The target is a histidine-containing phosphotransfer protein from Maleae, the apple and pear tribe.

Target sequence: MAEQQLKELISSLKDQGILDDYIDEVKSLQDENNPHLLKNLISPFFTRIEEIIAELTTNLSEADVNYSRVGHLCYRNKGSAASLGCARLANVAQELSDASAAQNKEECLMLLDNLKSEYYVVKPHLNRIAELERAIYENQQAGK

The site lay mostly on helices and combined a hydrophobic patch with charged edges. The starting design was a minibinder of 64 residues.

Starting sequence: SPQREAVELIKVIKVLMKYRDDLTKEEIELLRIAYNKARALFDTLTPEQKAEAERLFKLAEGVI

Computed backbone of the complex, before any changes:
């Protein structure tokens, strides 16, 4: 059943540290008046993070890196990730922010690769969560 | 419990307020929902919890 599959998926992702308990708090706000809350957060999150990664890539390719801008982009990445419970991605964003504050270009480039890796780990899982949320909603509507 | 529910809602607001300058439209909607629910349950909180909630509500009111 979609409900059991969703519960097991979230539990597995929390065990791996990919998500934290915050995702459950967001999900608990869904009700009859706000049935698509979690699902509606996911697509704008993808858009935001992919734009941030593209801009980070551009900035870190420059010979003269704007570390202040890199730090700001990391702040935005961390905030969006935290607001959806993506704990492992948020942690790498913090590490990249720390490396930018130290003006360590080599470490920034390595951590940008790690940031991309963590994003593309969580992205398909969030898509699966959105699919399961839709199935649960449709089953609830069918029983009405 | 209503008190536990209120505490969890305050946790959501706290995370969003940490990043209040850079919320998406959808995150602001999440904030609005959490705020309205937490405000309805405010009286279930302990005095210490109420003090934290009032601080966060003032921040949230500047956003929503």
């Amino acid at each position: 059943m979609a409900e059991q599959q969703l519960k097991e998926l979230i539990s597995s992702l929390k065990d791996q540290g990919i998500l934290d308990d915050y995702i459950d708090e967001v999900k608990s706000l869904q009700d009859e008046n706000n049935p698509h809350l979690l699902k509606n957060l996911i697509s704008p999150f993808f858009t935001r993070i992919e734009e941030i990664i593209a801009e980070l890539t551009t900035n870190l390719s420059e010979a003269d890196v704007n570390y202040s801008r890199v730090g700001h982009l990391c702040y935005r990445n961390k905030g969006s990730a935290a607001s959806l419970g993506c704990a492992r991605l948020a942690n790498v964003a913090q590490e990249l922010s720390d490396a930018s504050a130290a003006q360590n270009k080599e470490e920034c480039l390595m951590l940008l690769d790690n940031l991309k890796s963590e994003y593309y780990v969580v992205k398909p899982h969030l898509n699966r969560i959105a699919e399961l949320e839709r199935a649960i909603y449709e089953n609830q509507q069918a029983g009405k | 419990s209503p008190q536990r529910e209120a505490v969890e809602l305050i946790k959501v607001i706290k995370v969003l307020m940490k990043y209040r300058d850079d919320l998406t439209k959808e995150e602001i909607e999440l904030l609005r929902i959490a705020y309205n629910k937490a405000r309805a349950l405010f009286d279930t909180l302990t005095p210490e919890q109420k003090a934290e909630a009032e601080r966060l509500f003032k921040l949230a009111e500047g956003v929503i």

On the binder's first helix, Leu9, Val12 and Val15 covered target Tyr22, Glu25, Leu29 and Ala82, while Lys18 and Tyr19 reached target Tyr75. Binder Asp22, in the following loop, paired with target Arg48 and Arg76. The second helix ran from target Pro44 across Leu41 and Leu37 to Asp31.

Nothing was measured in a laboratory: all structures were computed, and each effect was judged from the predicted interface. Each step was made on the best design so far, called the parent sequence, and compared with it.

## Step 1: Leu30Ala + Ala40Glu

With Leu30Ala + Ala40Glu, predicted affinity was far lower. Binder Leu30 had rested against target Val26, Leu37 and Leu41, whereas Ala40, farther along the second helix, had no consistent partner. The variant could not be placed reliably on the target. Loss of the leucine's hydrophobic bulk was the likelier cause, although neither mutation was tested alone.

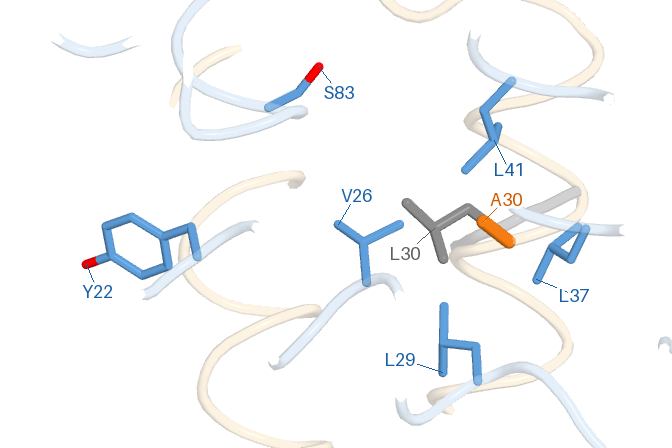
Leu30Ala beside target Val26, Leu37 and Leu41, with the old side chain in gray, the new one in orange and target residues in blue. Here and below, any dashes link polar atoms that lie close in one sampled model; some don't hold up in repeat predictions, and the text doesn't count them.

## Step 2: Glu26Lys

The Glu26Lys variant was predicted to bind far worse. Binder Glu26, early in the second helix, had lain against target Leu41 and Pro44, and reversing its charge left no dependable binding arrangement. A lysine may have been unwelcome near target Arg48, one helical turn beyond Pro44.

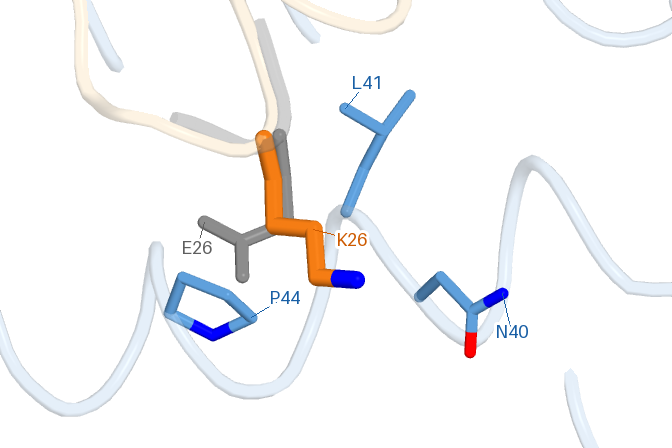
Glu26Lys with target Asn40, Leu41 and Pro44.

## Step 3: Ala34Val

Ala34Val lowered predicted affinity. On the binder's second helix, alanine had only grazed target Leu29, and valine pressed against it. Binder Lys37 also gained contact with that leucine, while Val12 lost it. The branched side chain may have disturbed the packing around it, or simply suited the helix less well than alanine.

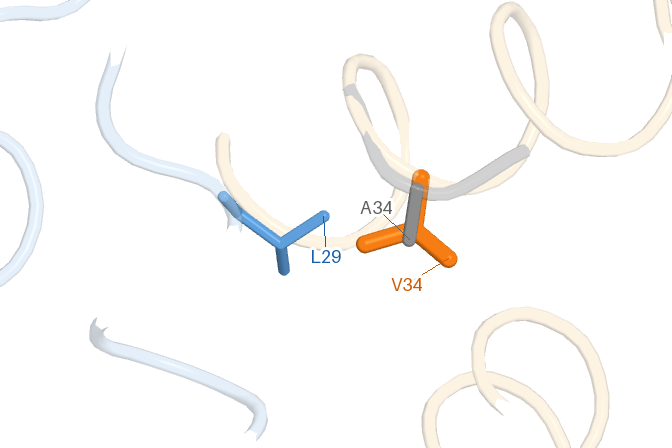
Ala34Val next to target Leu29.

## Step 4: Leu9Met + Tyr19Met + Glu26Thr

Predicted affinity fell sharply with Leu9Met + Tyr19Met + Glu26Thr. In the parent sequence, Leu9 had met target Leu29, Tyr19 had covered target Tyr75, Lys78 and Gly79, and Glu26 had met target Leu41 and Pro44. With widely separated patches altered together and no trustworthy complex to inspect, the loss could not be assigned to one mutation.

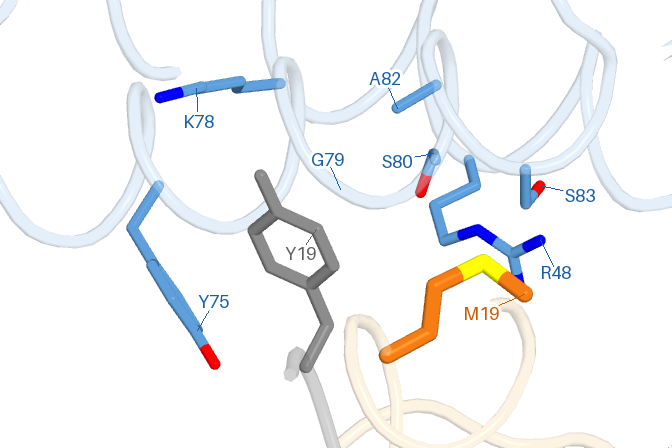
Tyr19Met near target Tyr75, Lys78 and Gly79.

## Step 5: Ala34Leu

Ala34Leu gave a much lower predicted affinity. The alanine had sat just within reach of target Leu29, and with leucine the binder's placement became uncertain. Since leucine is comfortable in helices yet fared worse than valine, lack of room seemed the better explanation at this position.

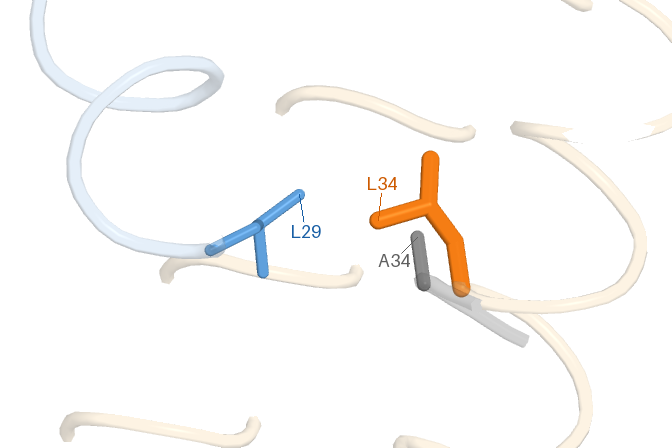
Ala34Leu facing target Leu29.

## Step 6: Glu26Tyr

With Glu26Tyr, the design was predicted to bind worse. Tyrosine kept the contacts with target Leu41 and Pro44 and extended to Asn40, so touching more of the surface did not help. The order of glutamate, then tyrosine, then lysine suggested a preference for negative charge, although Glu26 itself formed no salt bridge with the target.

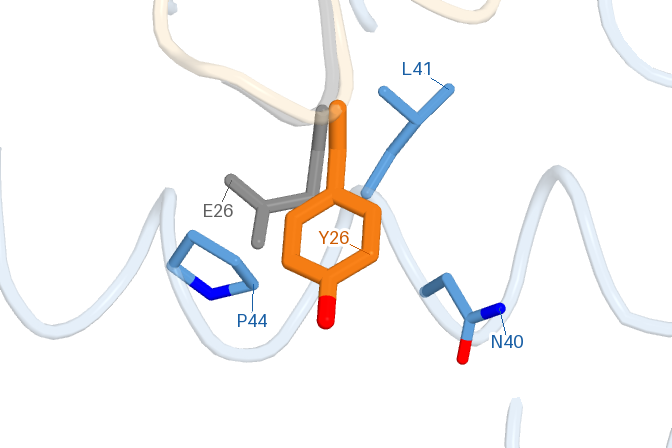
Glu26Tyr against target Asn40, Leu41 and Pro44.

## Step 7: Glu26Val + Ile33Ser

The pair Glu26Val + Ile33Ser left predicted affinity far lower. Besides removing the glutamate beside target Leu41 and Pro44, it put a small polar residue where binder Ile33 had covered target Asn34 and Leu37. No well-defined complex emerged, and either mutation could have loosened the second helix's hold.

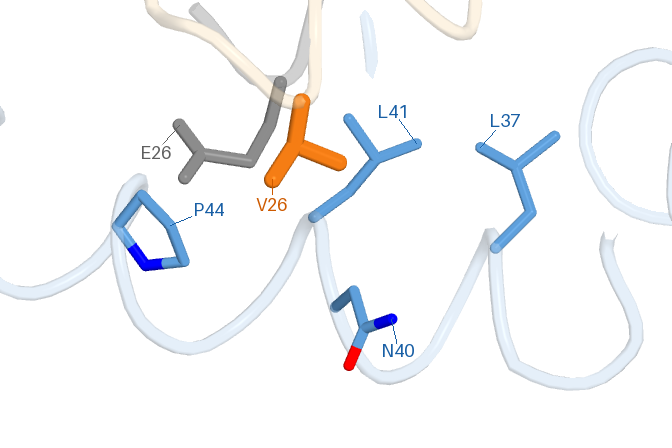
Glu26Val near target Leu37, Asn40, Leu41 and Pro44.

## Step 8: Leu30Phe

The Leu30Phe variant was predicted to bind much worse. Leucine had fitted against target Val26, Leu37 and Leu41, but with phenylalanine the binder had no reliable position. Both residues are hydrophobic, so the larger, rigid ring was probably the wrong shape for this patch.

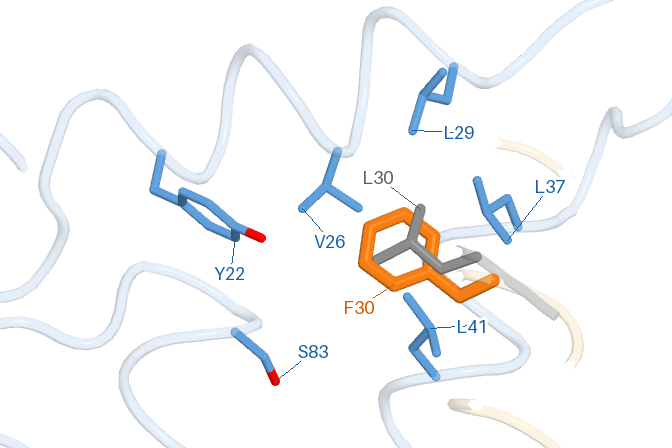
Leu30Phe among target Val26, Leu29, Leu37 and Leu41.

## Step 9: Lys11Glu

Lys11Glu left predicted affinity essentially unchanged and was not kept. Either residue, on the binder's first helix, only skimmed target Tyr22 and Glu25, and elsewhere binder Lys37 picked up contact with target Leu29. In this background, position 11 seemed too peripheral for its charge to matter.

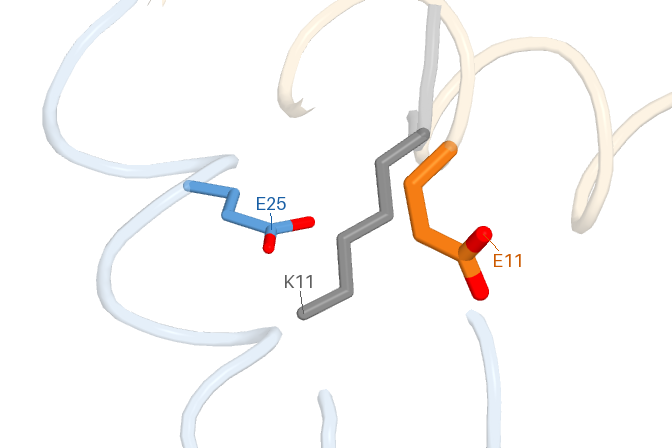
Lys11Glu beside target Glu25.

## Step 10: Thr24Ile + Ala34Leu

For Thr24Ile + Ala34Leu, predicted affinity was far lower. Binder Thr24, in the loop, had been marginally in touch with target Arg48, as had Ala34 with target Leu29. The new complex was too uncertain to interpret. Ala34Leu had caused a large loss alone, so this step said little about isoleucine in the loop.

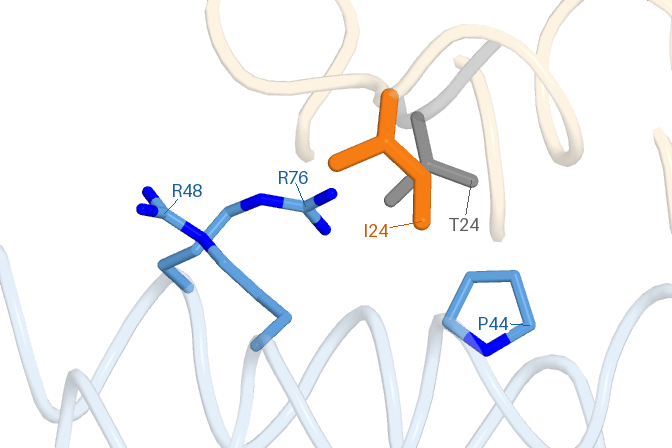
Thr24Ile with target Pro44, Arg48 and Arg76.

## Step 11: Leu23Ile + Thr24Ser

Leu23Ile + Thr24Ser raised predicted affinity, and the variant became the parent sequence. Both loop positions merely brushed target Arg48 before and after. Farther away, binder Ile33 gained contact with target Leu29 as Val12 lost it. The loop may have adjusted how the helices sat, but its own contacts did not explain the gain.

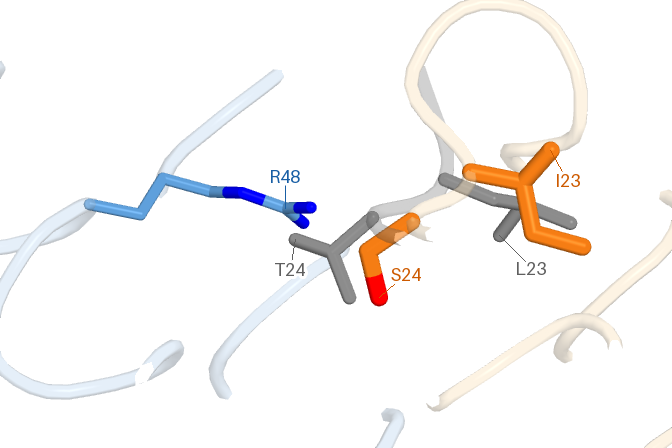
Leu23Ile + Thr24Ser near target Arg48.

## Step 12: Leu9Asn + Ser24Gly + Leu30Tyr

Carrying Leu9Asn + Ser24Gly + Leu30Tyr, the design was predicted to bind far worse. Binder Leu9 had touched target Leu29, Ser24 had grazed target Arg48, and Leu30 had rested on target Val26 and Leu37. The variant found no convincing placement. Given the phenylalanine result, the ring at position 30 was the leading suspect, though a polar asparagine or a looser loop could have contributed.

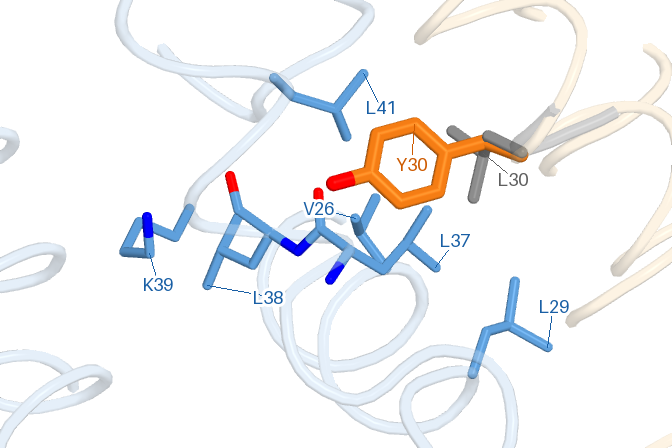
Leu30Tyr, overlaid on the parent sequence's pose, with target Val26, Leu37 and Leu41.

## Step 13: Glu8Gly

Predicted affinity was higher with Glu8Gly, which was carried forward. Binder Glu8, on the first helix, had lain against target Glu25, bringing like charges together. Glycine hardly reached that residue, while binder Lys11 gained contact with target Tyr22 and Val12 returned to target Leu29. Relief of the repulsion plausibly outweighed glycine's usual cost in a helix.

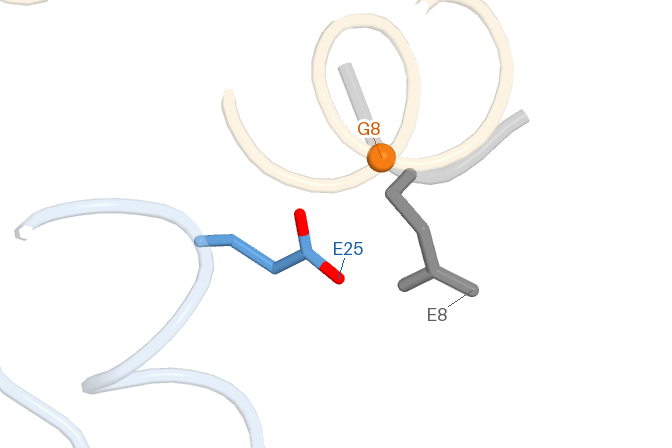
Glu8Gly opposite target Glu25.

## Step 14: Ser24Thr + Lys37Arg

The Ser24Thr + Lys37Arg variant was predicted to bind better and replaced the parent sequence. On the binder's second helix, arginine preserved lysine's salt bridge to target Asp31, and it also lay against target Leu29 and hydrogen-bonded to its backbone. The restored Thr24 stayed at the fringe of target Arg48. Binder Val12 lost target Leu29, and binder Glu27 lost a salt bridge to Arg48. Arginine's longer reach and extra hydrogen-bond donors offered a reasonable explanation, but its effect was not isolated.

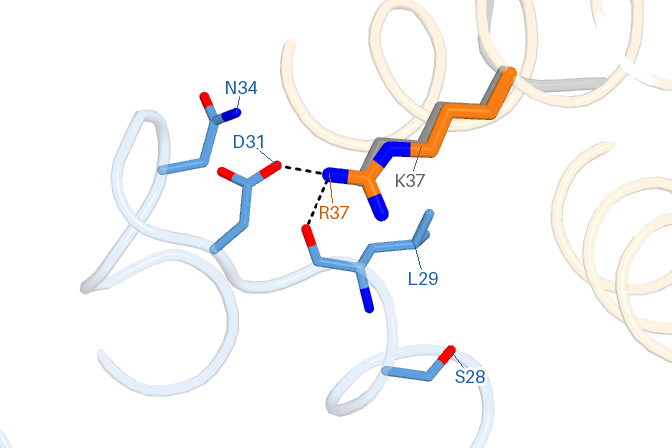
Lys37Arg with target Ser28, Leu29, Asp31 and Asn34.

## Step 15: Tyr19Phe

Tyr19Phe brought predicted affinity down. Binder Tyr19, late in the first helix, had covered target Tyr75 and Gly79, and phenylalanine kept both while adding Lys78. These contacts did not account for the decline, although the hydroxyl may have helped a large ring sit in partly polar surroundings.

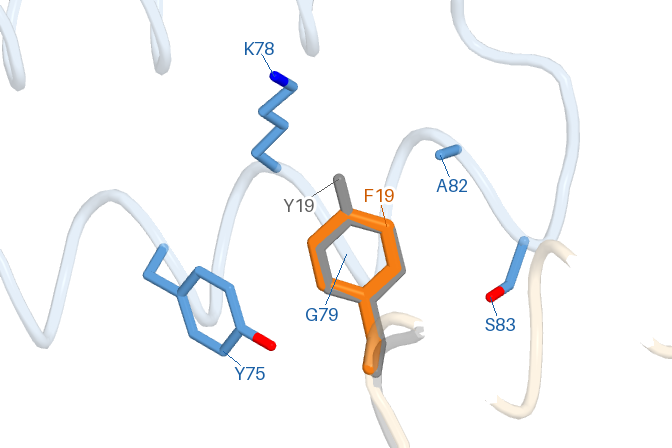
Tyr19Phe over target Tyr75, Lys78 and Gly79.

## Step 16: Val12Lys + Tyr19Ile

Val12Lys + Tyr19Ile produced a design predicted to bind far worse. Binder Val12 had nestled against target Tyr22 and Glu25, whereas lysine hydrogen-bonded to the backbone of target Ser83. Ile19 retained target Gly79 but not Tyr75. Binder Leu30 lost target Val26, and binder Lys18 no longer sat near the like charge of target Lys78. A long, charged residue in the hydrophobic face may have done the damage, but this step could not separate the mutations.

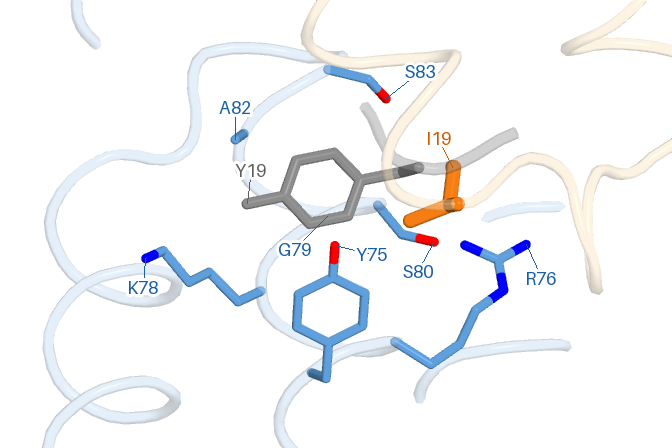
Tyr19Ile near target Tyr75, Gly79 and Ser83.

## Step 17: Asp22Trp

With Asp22Trp, predicted affinity was much lower. Tryptophan in the binder's loop kept the backbone hydrogen bond to target Arg48 and still touched target Arg76, but the salt bridge to Arg76 and the packing against Arg48 were gone. A compact, negative side chain appeared to suit these arginines far better than a bulky, neutral one.

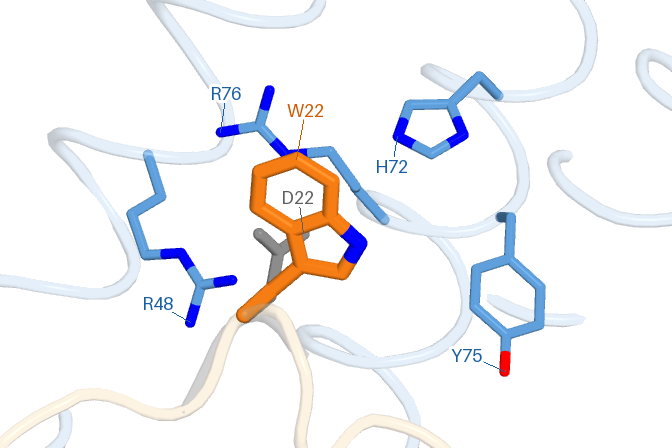
Asp22Trp beside target Arg48 and Arg76.

## Step 18: Leu9Ala + Tyr19Ile + Ile23Leu

Leu9Ala + Tyr19Ile + Ile23Leu gave a higher predicted affinity, and all three mutations were kept. Binder Ala9 largely withdrew from target Leu29, Ile19 touched target Gly79 without Tyr75, and the restored Leu23 came just within reach of target Arg48. Elsewhere, binder Val12 regained target Leu29, Thr24 met target Pro44, and Glu27 recovered its salt bridge to Arg48. Binder Lys18 was no longer close to target Lys78, while Arg37 lost both its hydrogen bond and its salt bridge.

Smaller side chains may have let the binder settle differently, though no single mutation could be credited. The tolerance of Ile19 here pointed toward Val12Lys as the main liability in step 16.

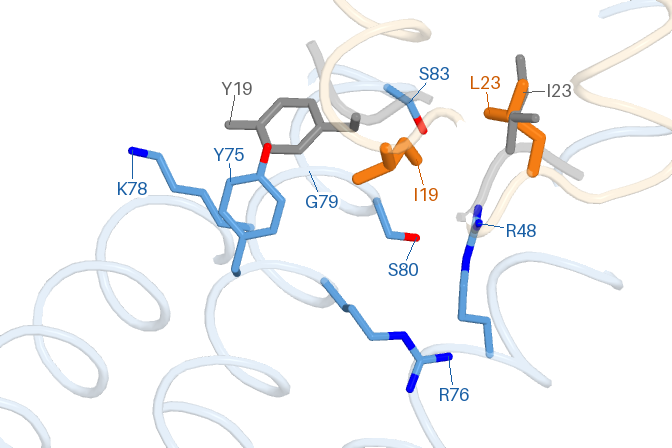
Tyr19Ile + Ile23Leu with target Arg48, Tyr75, Arg76 and Gly79.

## The resulting design and the target's preferences

The step 18 variant was the best overall. It was predicted to bind far better than the start, with a confidently modelled interface, and its net mutations were Glu8Gly + Leu9Ala + Tyr19Ile + Lys37Arg.

Final sequence: SPQREAVGAIKVIKVLMKIRDDLTKEEIELLRIAYNRARALFDTLTPEQKAEAERLFKLAEGVI

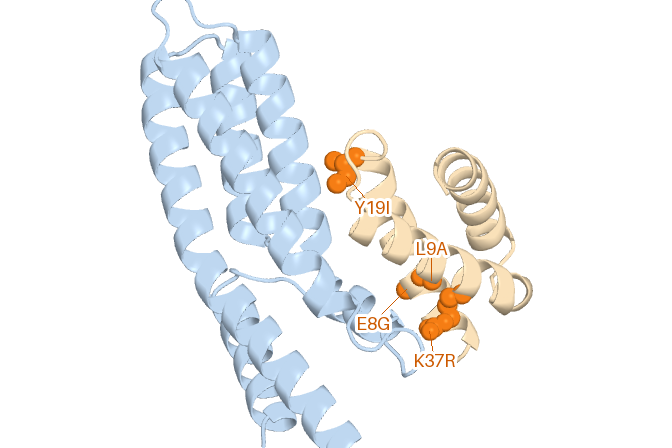
The whole final complex, with the target in pale blue, the binder in pale orange and side chains that differ from the start as orange spheres.

The predictions favored a core of medium-sized aliphatic side chains. Binder Val12 and Val15 covered the surface around target Tyr22, Leu30 fitted against target Val26, Leu37 and Leu41, and Ile33 spanned target Leu29, Asn34 and Leu37. The evidence was most direct for Leu30, since Val12 and Ile33 were changed only in combinations and Val15 was never varied. Binder position 34 did best as a small alanine.

Around that core, the predictions favored acidic residues toward the target's arginines: binder Asp22 at target Arg76, Glu27 at target Arg48, and Glu26 over nearby target Leu41 and Pro44. They also favored removing the acid at binder position 8, opposite target Glu25. Ala9, Ile19 and Arg37 belonged to favorable combinations, but their separate worth remained unknown.

The changes to avoid, by these predictions, were an aromatic ring at binder position 30, added bulk at 34, loss of the acid at 22 or 26, phenylalanine at 19 and probably lysine at 12. Extra contact alone was a poor guide, since Ala34Val, Glu26Tyr and Tyr19Phe each touched more of the target at the mutated position and each lowered predicted affinity.